# Side-chain changes in a minibinder against a Subtercola zinc-finger protein

Target sequence: MTGMQIRHSIVNGSAAEVANIVLPSDFVELDWANLDFLGWRDSHSPHLGYIIRWNGDEPEGIIVREADGPLSRRRMMMCQLCRATHTEHGVSLFSAKRSGEAGLAGNTVGTYICANLGCSANIRVEVPHASYYADPQSVLDQKVEGLQSRVNGFLGDVMRPLD

Starting binder sequence: MKLKDMSAEELIKLAEEKVKEAKEKGDPEKLMAEVGEVARALKTLKDLIKMLEALEKLGLAIPFFPDEAVILFFDGDRFYGVEIPLSNFKN

The two are predicted to dock like this:
Amino acid sequence: MTGMQIRHSIVNGSAAEVANIVLPSDFVELDWANLDFLGWRDSHSPHLGYIIRWNGDEPEGIIVREADGPLSRRRMMMCQLCRATHTEHGVSLFSAKRSGEAGLAGNTVGTYICANLGCSANIRVEVPHASYYADPQSVLDQKVEGLQSRVNGFLGDVMRPLD
Amino acid sequence: MKLKDMSAEELIKLAEEKVKEAKEKGDPEKLMAEVGEVARALKTLKDLIKMLEALEKLGLAIPFFPDEAVILFFDGDRFYGVEIPLSNFKN
Repeated sequence: MTGMQIRHSIVNGSAAEVANIVLPSDFVELDWANLDFLGWRDSHSPHLGYIIRWNGDEPEGIIVREADGPLSRRRMMMCQLCRATHTEHGVSLFSAKRSGEAGLAGNTVGTYICANLGCSANIRVEVPHASYYADPQSVLDQKVEGLQSRVNGFLGDVMRPLD
Repeated sequence: MKLKDMSAEELIKLAEEKVKEAKEKGDPEKLMAEVGEVARALKTLKDLIKMLEALEKLGLAIPFFPDEAVILFFDGDRFYGVEIPLSNFKN
């Protein structure tokens, strides 16, 4: 996947916002076979991030923004995409402007996501080996399916028209 | 009655009613879009701040952004809300 394909995949950004996207520093070295989606924080605009999914050769992506606010930071927080739990600052509230007319009116959706937007790597580090009867690859496959389903659900919410 | 004809106090009450309705019905997506329309009908930043304070007391998340008002309702799974540029308001 090229940087131009990524820029053209963004459904909720202005032309200026899309043009200003800073790709990951390791973009050329990405292991696409082990990515369920591509997520990263913008190094020039640290509160911005990007989530790119693909269905075969057709990428779709969104711009997300980390929300600062009086949210509890003392609890263990769970990422709503990969279901990993983190302590302090490992999970953030991210919001995305909706696509189309709804987004022009300022309508947004949001959820809790791993602060580094690196859910694909996070689920692979957490390889289960505590069960006598669970095949580790089968457990990972279920986590991958769940992650993809929840990413698709969130991006679907960004793209669904308000009726 | 049109939103433009309502006082700030009437608009704040209307926004509170829509939030309470979203809590009862569990249908925040449209109701929060309507809260956004109500908030945009306010004329001054002072009145917007009053609305934000009232909504925060109802439990909505009001994260800080330097150039926008952001109002978020959490339904247990998603945040639904609106972003409103502060430049839309006088003072």

The target was an elongation factor G-binding protein C-terminal treble-clef zinc-finger domain-containing protein from Subtercola, possibly represented here by one domain. The third strand of the 91-residue binder paired with the target backbone at Gly106, Thr108 and Gly110 and reached the helix carrying Phe154 and Asp157. The binder's first strand lay against the target loop around Ala67, and its second helix approached target Arg98, Arg160 and Leu162.

All structures and effects were predicted by computation at the interface, and none was measured. Each design was made from, and compared with, the best one so far, called the template. Changed residues belong to the binder, and the partners they touch belong to the target.

## Strand and helix contacts

Arg78Tyr replaced a third-strand arginine that packed on target Phe154 and formed a salt bridge with Asp157. After this change, the binder was predicted to show a large loss in affinity. No reliable binding arrangement emerged. Tyrosine cannot supply a positive charge, so loss of the salt bridge was a likely cause.

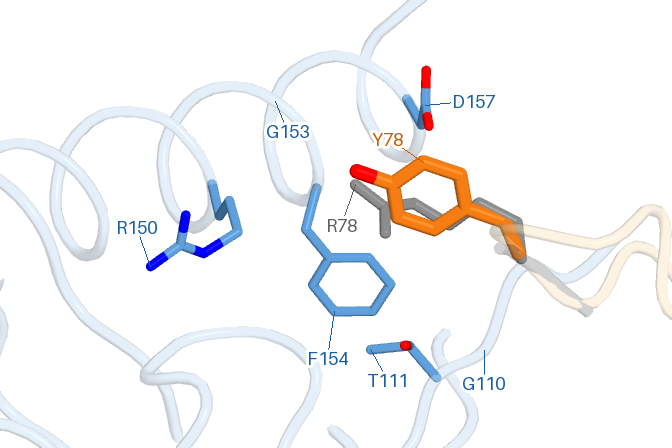
Arg78Tyr near Phe154 and Asp157, with the old side chain in gray, the new one in orange and target residues in blue. Here and below, any dashes link polar atoms that lie close in one sampled model; a bond that most other predictions lack is treated as absent in the text.

Pro63Glu altered a first-strand proline that rested on target Ala67. The change seemed to help modelled binding, and this design became the template. Glu63 lay against Gly69 and Pro70 and hydrogen-bonded to the backbone of Leu71, while binder Arg78 gained contact with Val109. A flexible polar side chain may have suited the loop's exposed backbone.

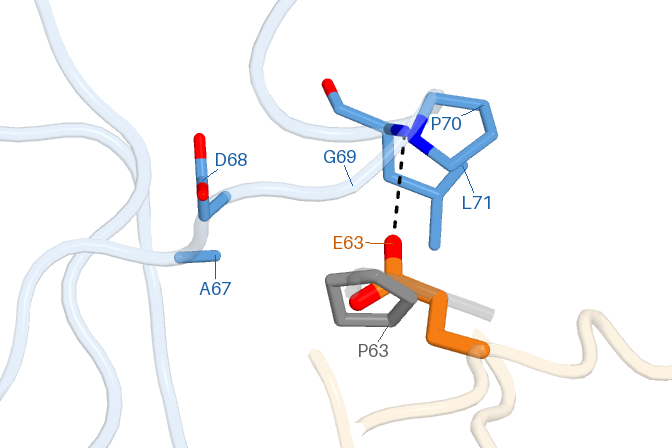
Pro63Glu beside target residues Ala67 to Leu71.

Asp77Tyr + Arg78Lys changed a loop aspartate with a backbone hydrogen bond to target Thr111, together with the arginine at Val109, Phe154 and Asp157. The pair severely hurt predicted binding, and the binder could not be placed with confidence. Retaining a positive charge was not enough in this combination, although neither change could be blamed individually.

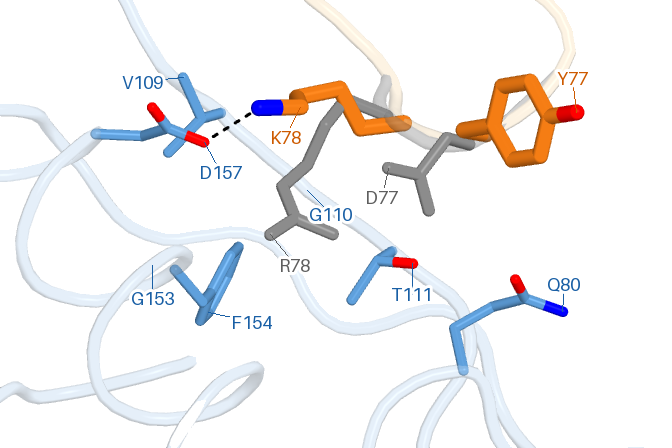
Asp77Tyr + Arg78Lys near target Thr111, Phe154 and Asp157.

Ala33Val + Ala61Phe enlarged a second-helix alanine that grazed target Asn107 and Leu162 and a first-strand alanine that packed on Leu71. The binder showed a computed gain in affinity, and both changes entered the template. The new side chains kept the same partners, while binder Met32 and Gly81 gained backbone hydrogen bonds to Asn107. The added bulk may have settled the binder more closely, but the two contributions were not separated.

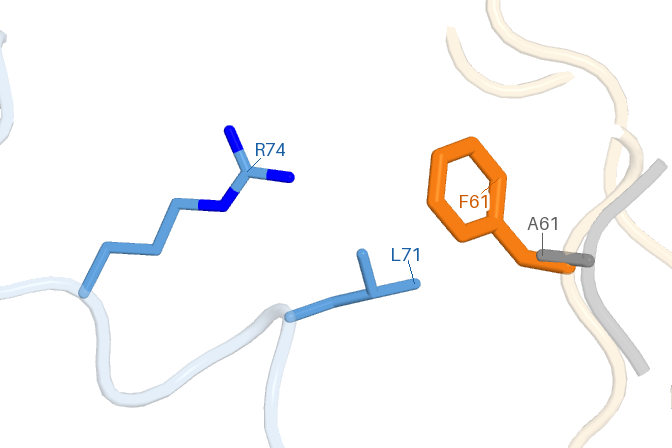
Ala61Phe near target Leu71 and Arg74.

Phe79Leu shrank a third-strand residue that packed on target Leu71, Leu93, Gly110 and Tyr112 and paired with the Gly110 backbone. It seemed not to matter for predicted binding, so Phe79 stayed. Leucine lost Tyr112 but kept the other contacts, suggesting that an aliphatic side chain covered enough of this hydrophobic patch.

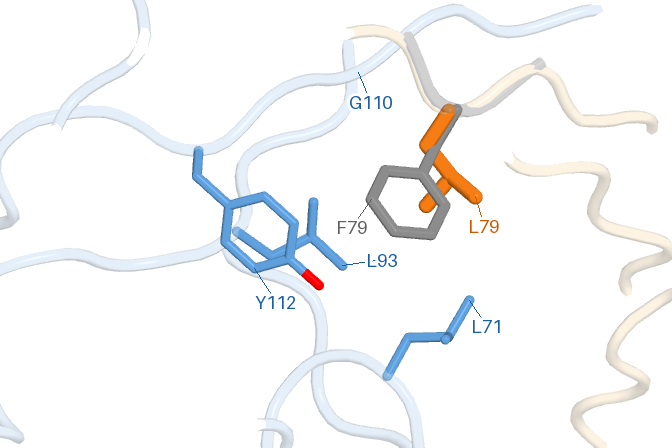
Phe79Leu among target Leu71, Leu93, Gly110 and Tyr112.

Phe61Asn put a small polar group in place of the first-strand ring on target Leu71. Modelled binding was essentially unchanged, and the template kept Phe61. Asparagine still touched Leu71, although the bond from binder Gly81 to Asn107 disappeared. The ring therefore appeared dispensable.

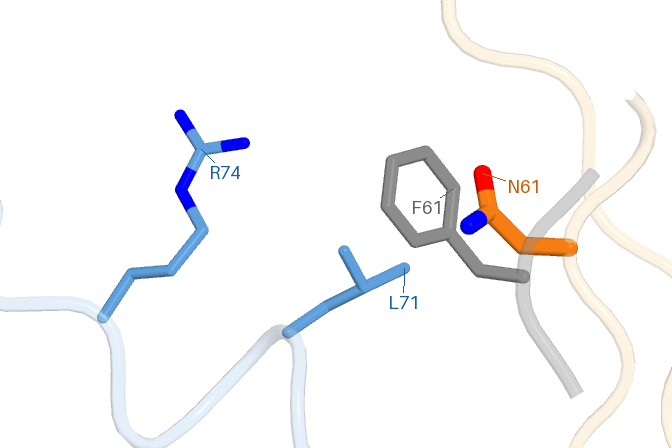
Phe61Asn near target Leu71 and Arg74.

## The paired strand and its flanks

Glu83Asp shortened a third-strand residue that packed on target Thr108 and shared a backbone hydrogen bond with Gly106. Predicted affinity was on a par with the template, which was retained. Aspartate lost the packing but kept the backbone bond, probably the more important interaction here.

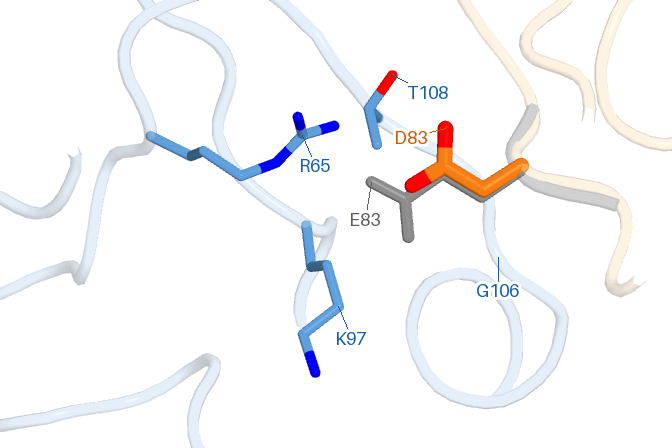
Glu83Asp near target Lys97, Gly106 and Thr108.

Gly81Gln added a side chain in the middle of the paired strand, where glycine made backbone hydrogen bonds with target Asn107 and Thr108. This appeared very damaging to modelled binding. No dependable complex was obtained, perhaps because the closely paired strands left no room for glutamine.

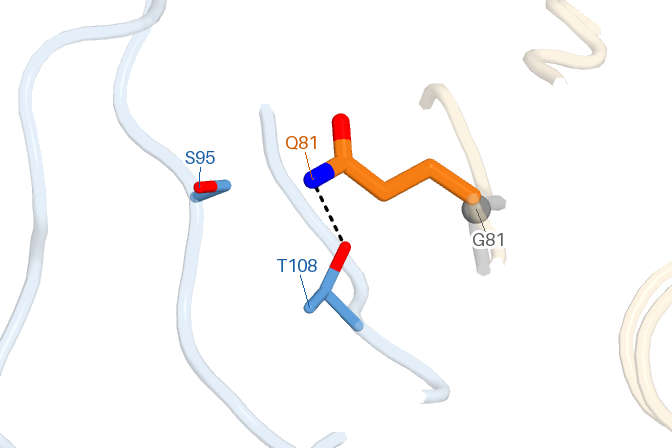
Gly81Gln near target Ser95 and Thr108.

Phe79Met + Val82Trp changed the ring on the target's Leu93 and Tyr112 patch and a third-strand valine that lay against Gly106. Together they greatly weakened predicted binding, leaving the binder's position uncertain. Because leucine had been tolerated at 79, crowding by tryptophan was a plausible cause, but neither change was tested alone.

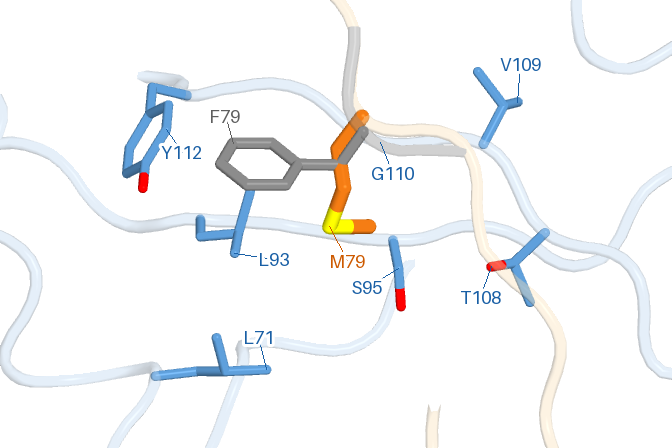
Phe79Met near target Leu71, Leu93, Gly110 and Tyr112.

Gly81Thr placed a shorter, branched side chain at the glycine bonded to target Asn107 and Thr108. The binder was predicted to suffer a large loss in affinity. Again no reliable arrangement was found, suggesting that even a residue well suited to strands was too bulky here.

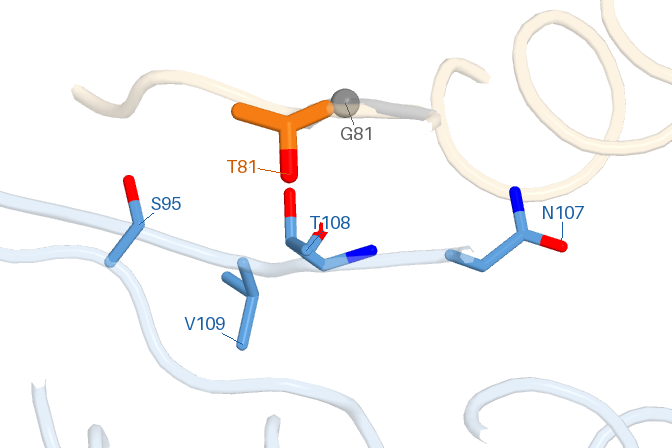
Gly81Thr laid onto the template's pose, near target Ser95, Asn107 and Thr108.

Arg78Gln substituted a neutral amide for the arginine that packed on target Val109 and Phe154 and paired with Asp157. It seemed to hurt computed binding severely. Glutamine hydrogen-bonded to Asp157 but lost both the packing and the salt bridge. A polar contact alone apparently could not replace arginine's reach and charge.

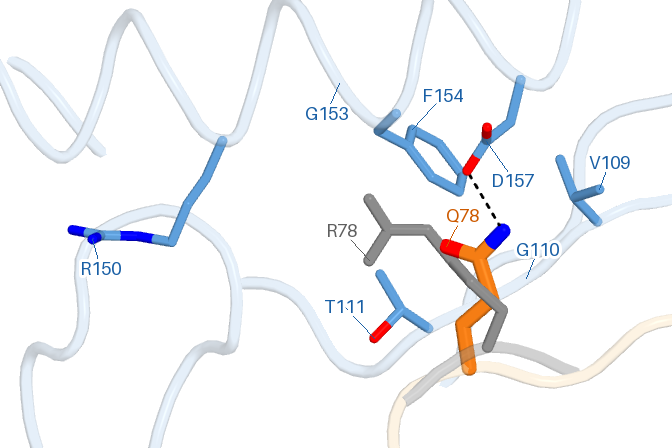
Arg78Gln near target Val109, Phe154 and Asp157.

Glu63Tyr replaced the first-strand glutamate, which in this template only brushed target Ala67, Gly69 and Leu71. The change weakened predicted binding. Tyrosine packed on Ala67 and Asp68, and binder Glu83 gained a salt bridge with Lys97, but binder Phe61 left Leu71. The ring may have shifted the strand against the loop at a cost that the new contacts did not repay.

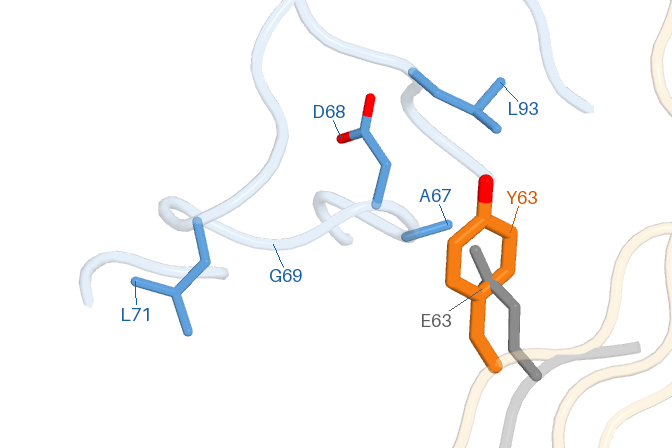
Glu63Tyr near target Ala67, Asp68, Gly69 and Leu71.

Phe79Trp + Gly81Asp enlarged the ring on the target's hydrophobic patch and put a charge at the glycine facing Thr108. Modelled affinity fell far below that of the template, and no trustworthy complex emerged. The earlier results at 81 suggested that aspartate could account for this, leaving the effect of tryptophan unknown.

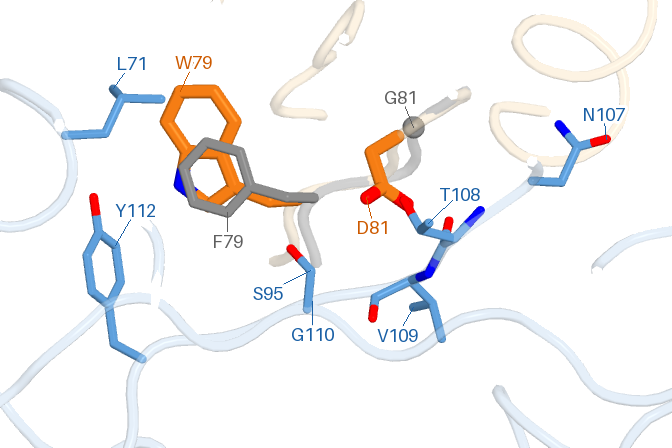
Phe79Trp + Gly81Asp laid onto the template's pose, near target Leu71, Thr108, Gly110 and Tyr112.

## Loop contacts and the helical rim

Leu72Arg changed a second-strand leucine that made only marginal contact with target Leu71. It seemed to help predicted binding and was carried into the template. Arginine itself merely grazed Ala67 and Ser95. Elsewhere, binder Phe61 moved from Leu71 to Pro70, Glu63 hydrogen-bonded to the Asp68 backbone, and Glu29 was no longer close to the like-charged Asp157. The benefit may have been indirect, since arginine's own contacts did not explain it.

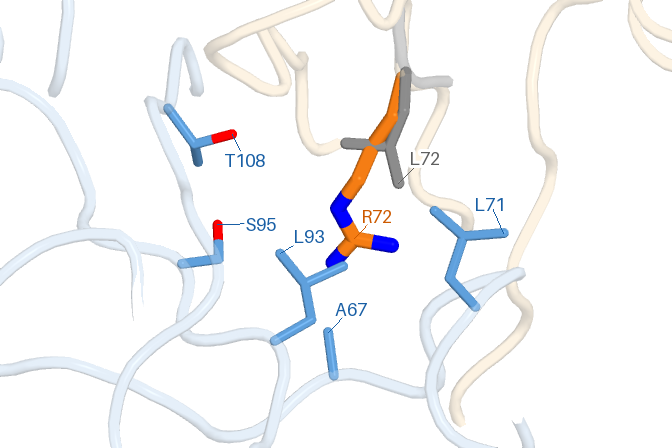
Leu72Arg near target Ala67, Leu71 and Ser95.

Glu63Leu + Phe79Lys replaced the glutamate bonded to the target's Asp68 backbone and the ring packed on Pro70, Leu93, Gly110 and Tyr112. The pair hurt computed binding greatly. The binder shifted, and Leu63 scarcely reached the loop. Lys79 kept the Gly110 backbone bond and formed a salt bridge with Asp157, but left the hydrophobic patch. That lost packing probably mattered, although Leu63 may also have contributed.

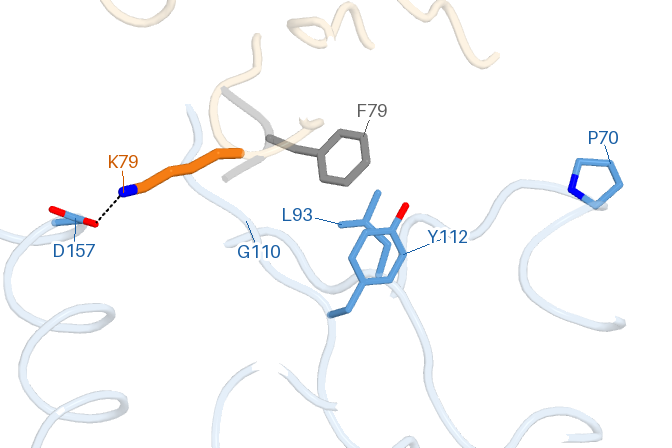
Phe79Lys near target Leu93, Tyr112 and Asp157.

Arg78Tyr was made again on the current template, where arginine still contacted target Val109, Phe154 and Asp157. The binder showed a loss in predicted affinity, though a smaller one than before. This time it held a defined position, with tyrosine on Val109, Thr111 and Phe154 and no salt bridge. The accumulated changes may have stabilized the interface, but aromatic packing still seemed a poor substitute for the charge pair.

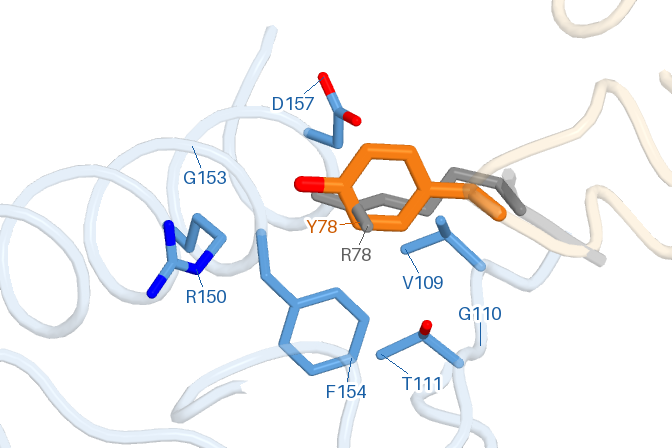
Arg78Tyr near target Val109, Thr111, Phe154 and Asp157.

Glu29Ala + Phe64Val removed a second-helix glutamate salt-bridged to target Arg98 and Arg160 and shrank a first-strand residue that by then had no consistent target contact. The pair seemed to help modelled binding and became the template. Ala29 packed on Leu162, while Val64 still lacked a steady partner. Binder Asp27 took over the salt bridge with Arg160, Lys30 reached Leu162, and Val33 packed on Asn107. A smaller residue at 29 may have let the helix sit closer, but neither change was isolated.

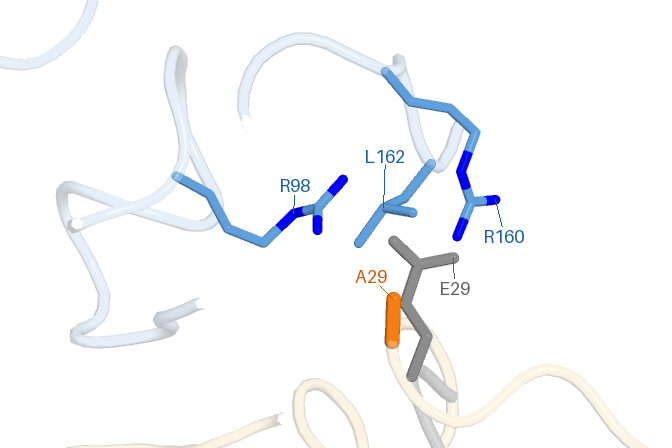
Glu29Ala near target Arg98, Arg160 and Leu162.

## The assembled interface

The best design carried Glu29Ala + Ala33Val + Ala61Phe + Pro63Glu + Phe64Val + Leu72Arg. Its predicted binding was far better than that of the starting binder, and its interface was modelled with confidence.

Final binder sequence: MKLKDMSAEELIKLAEEKVKEAKEKGDPAKLMVEVGEVARALKTLKDLIKMLEALEKLGLFIEVFPDEAVIRFFDGDRFYGVEIPLSNFKN

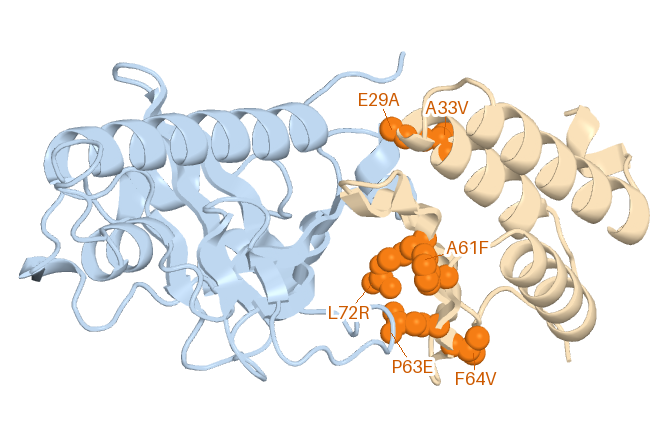
The final complex, with the target in pale blue, the binder in pale orange and side chains that differ from the start as orange spheres.

The predictions favored an intact third strand, with binder residues 79, 81 and 83 paired to target Gly110, Thr108 and Gly106. Along it, they favored arginine at 78 to reach Phe154 and Asp157, phenylalanine or leucine at 79 to cover Leu93, and glycine at 81. Either acidic residue served at 83. They disfavored neutral replacements at 78 and every side chain tried at 81. Lysine at 79 and tryptophan at 82 also warranted caution, although each appeared only alongside another change.

Around that strand, the models preferred glutamate to proline or tyrosine at 63, even though it ended near the like-charged target Asp68. They also preferred arginine to leucine at 72, and required no ring at 61. On the second helix, they favored a design with small hydrophobic residues at 29 and 33 against target Leu162 and Asn107, leaving binder Asp27 to pair with Arg160, although the evidence for both positions came from paired changes.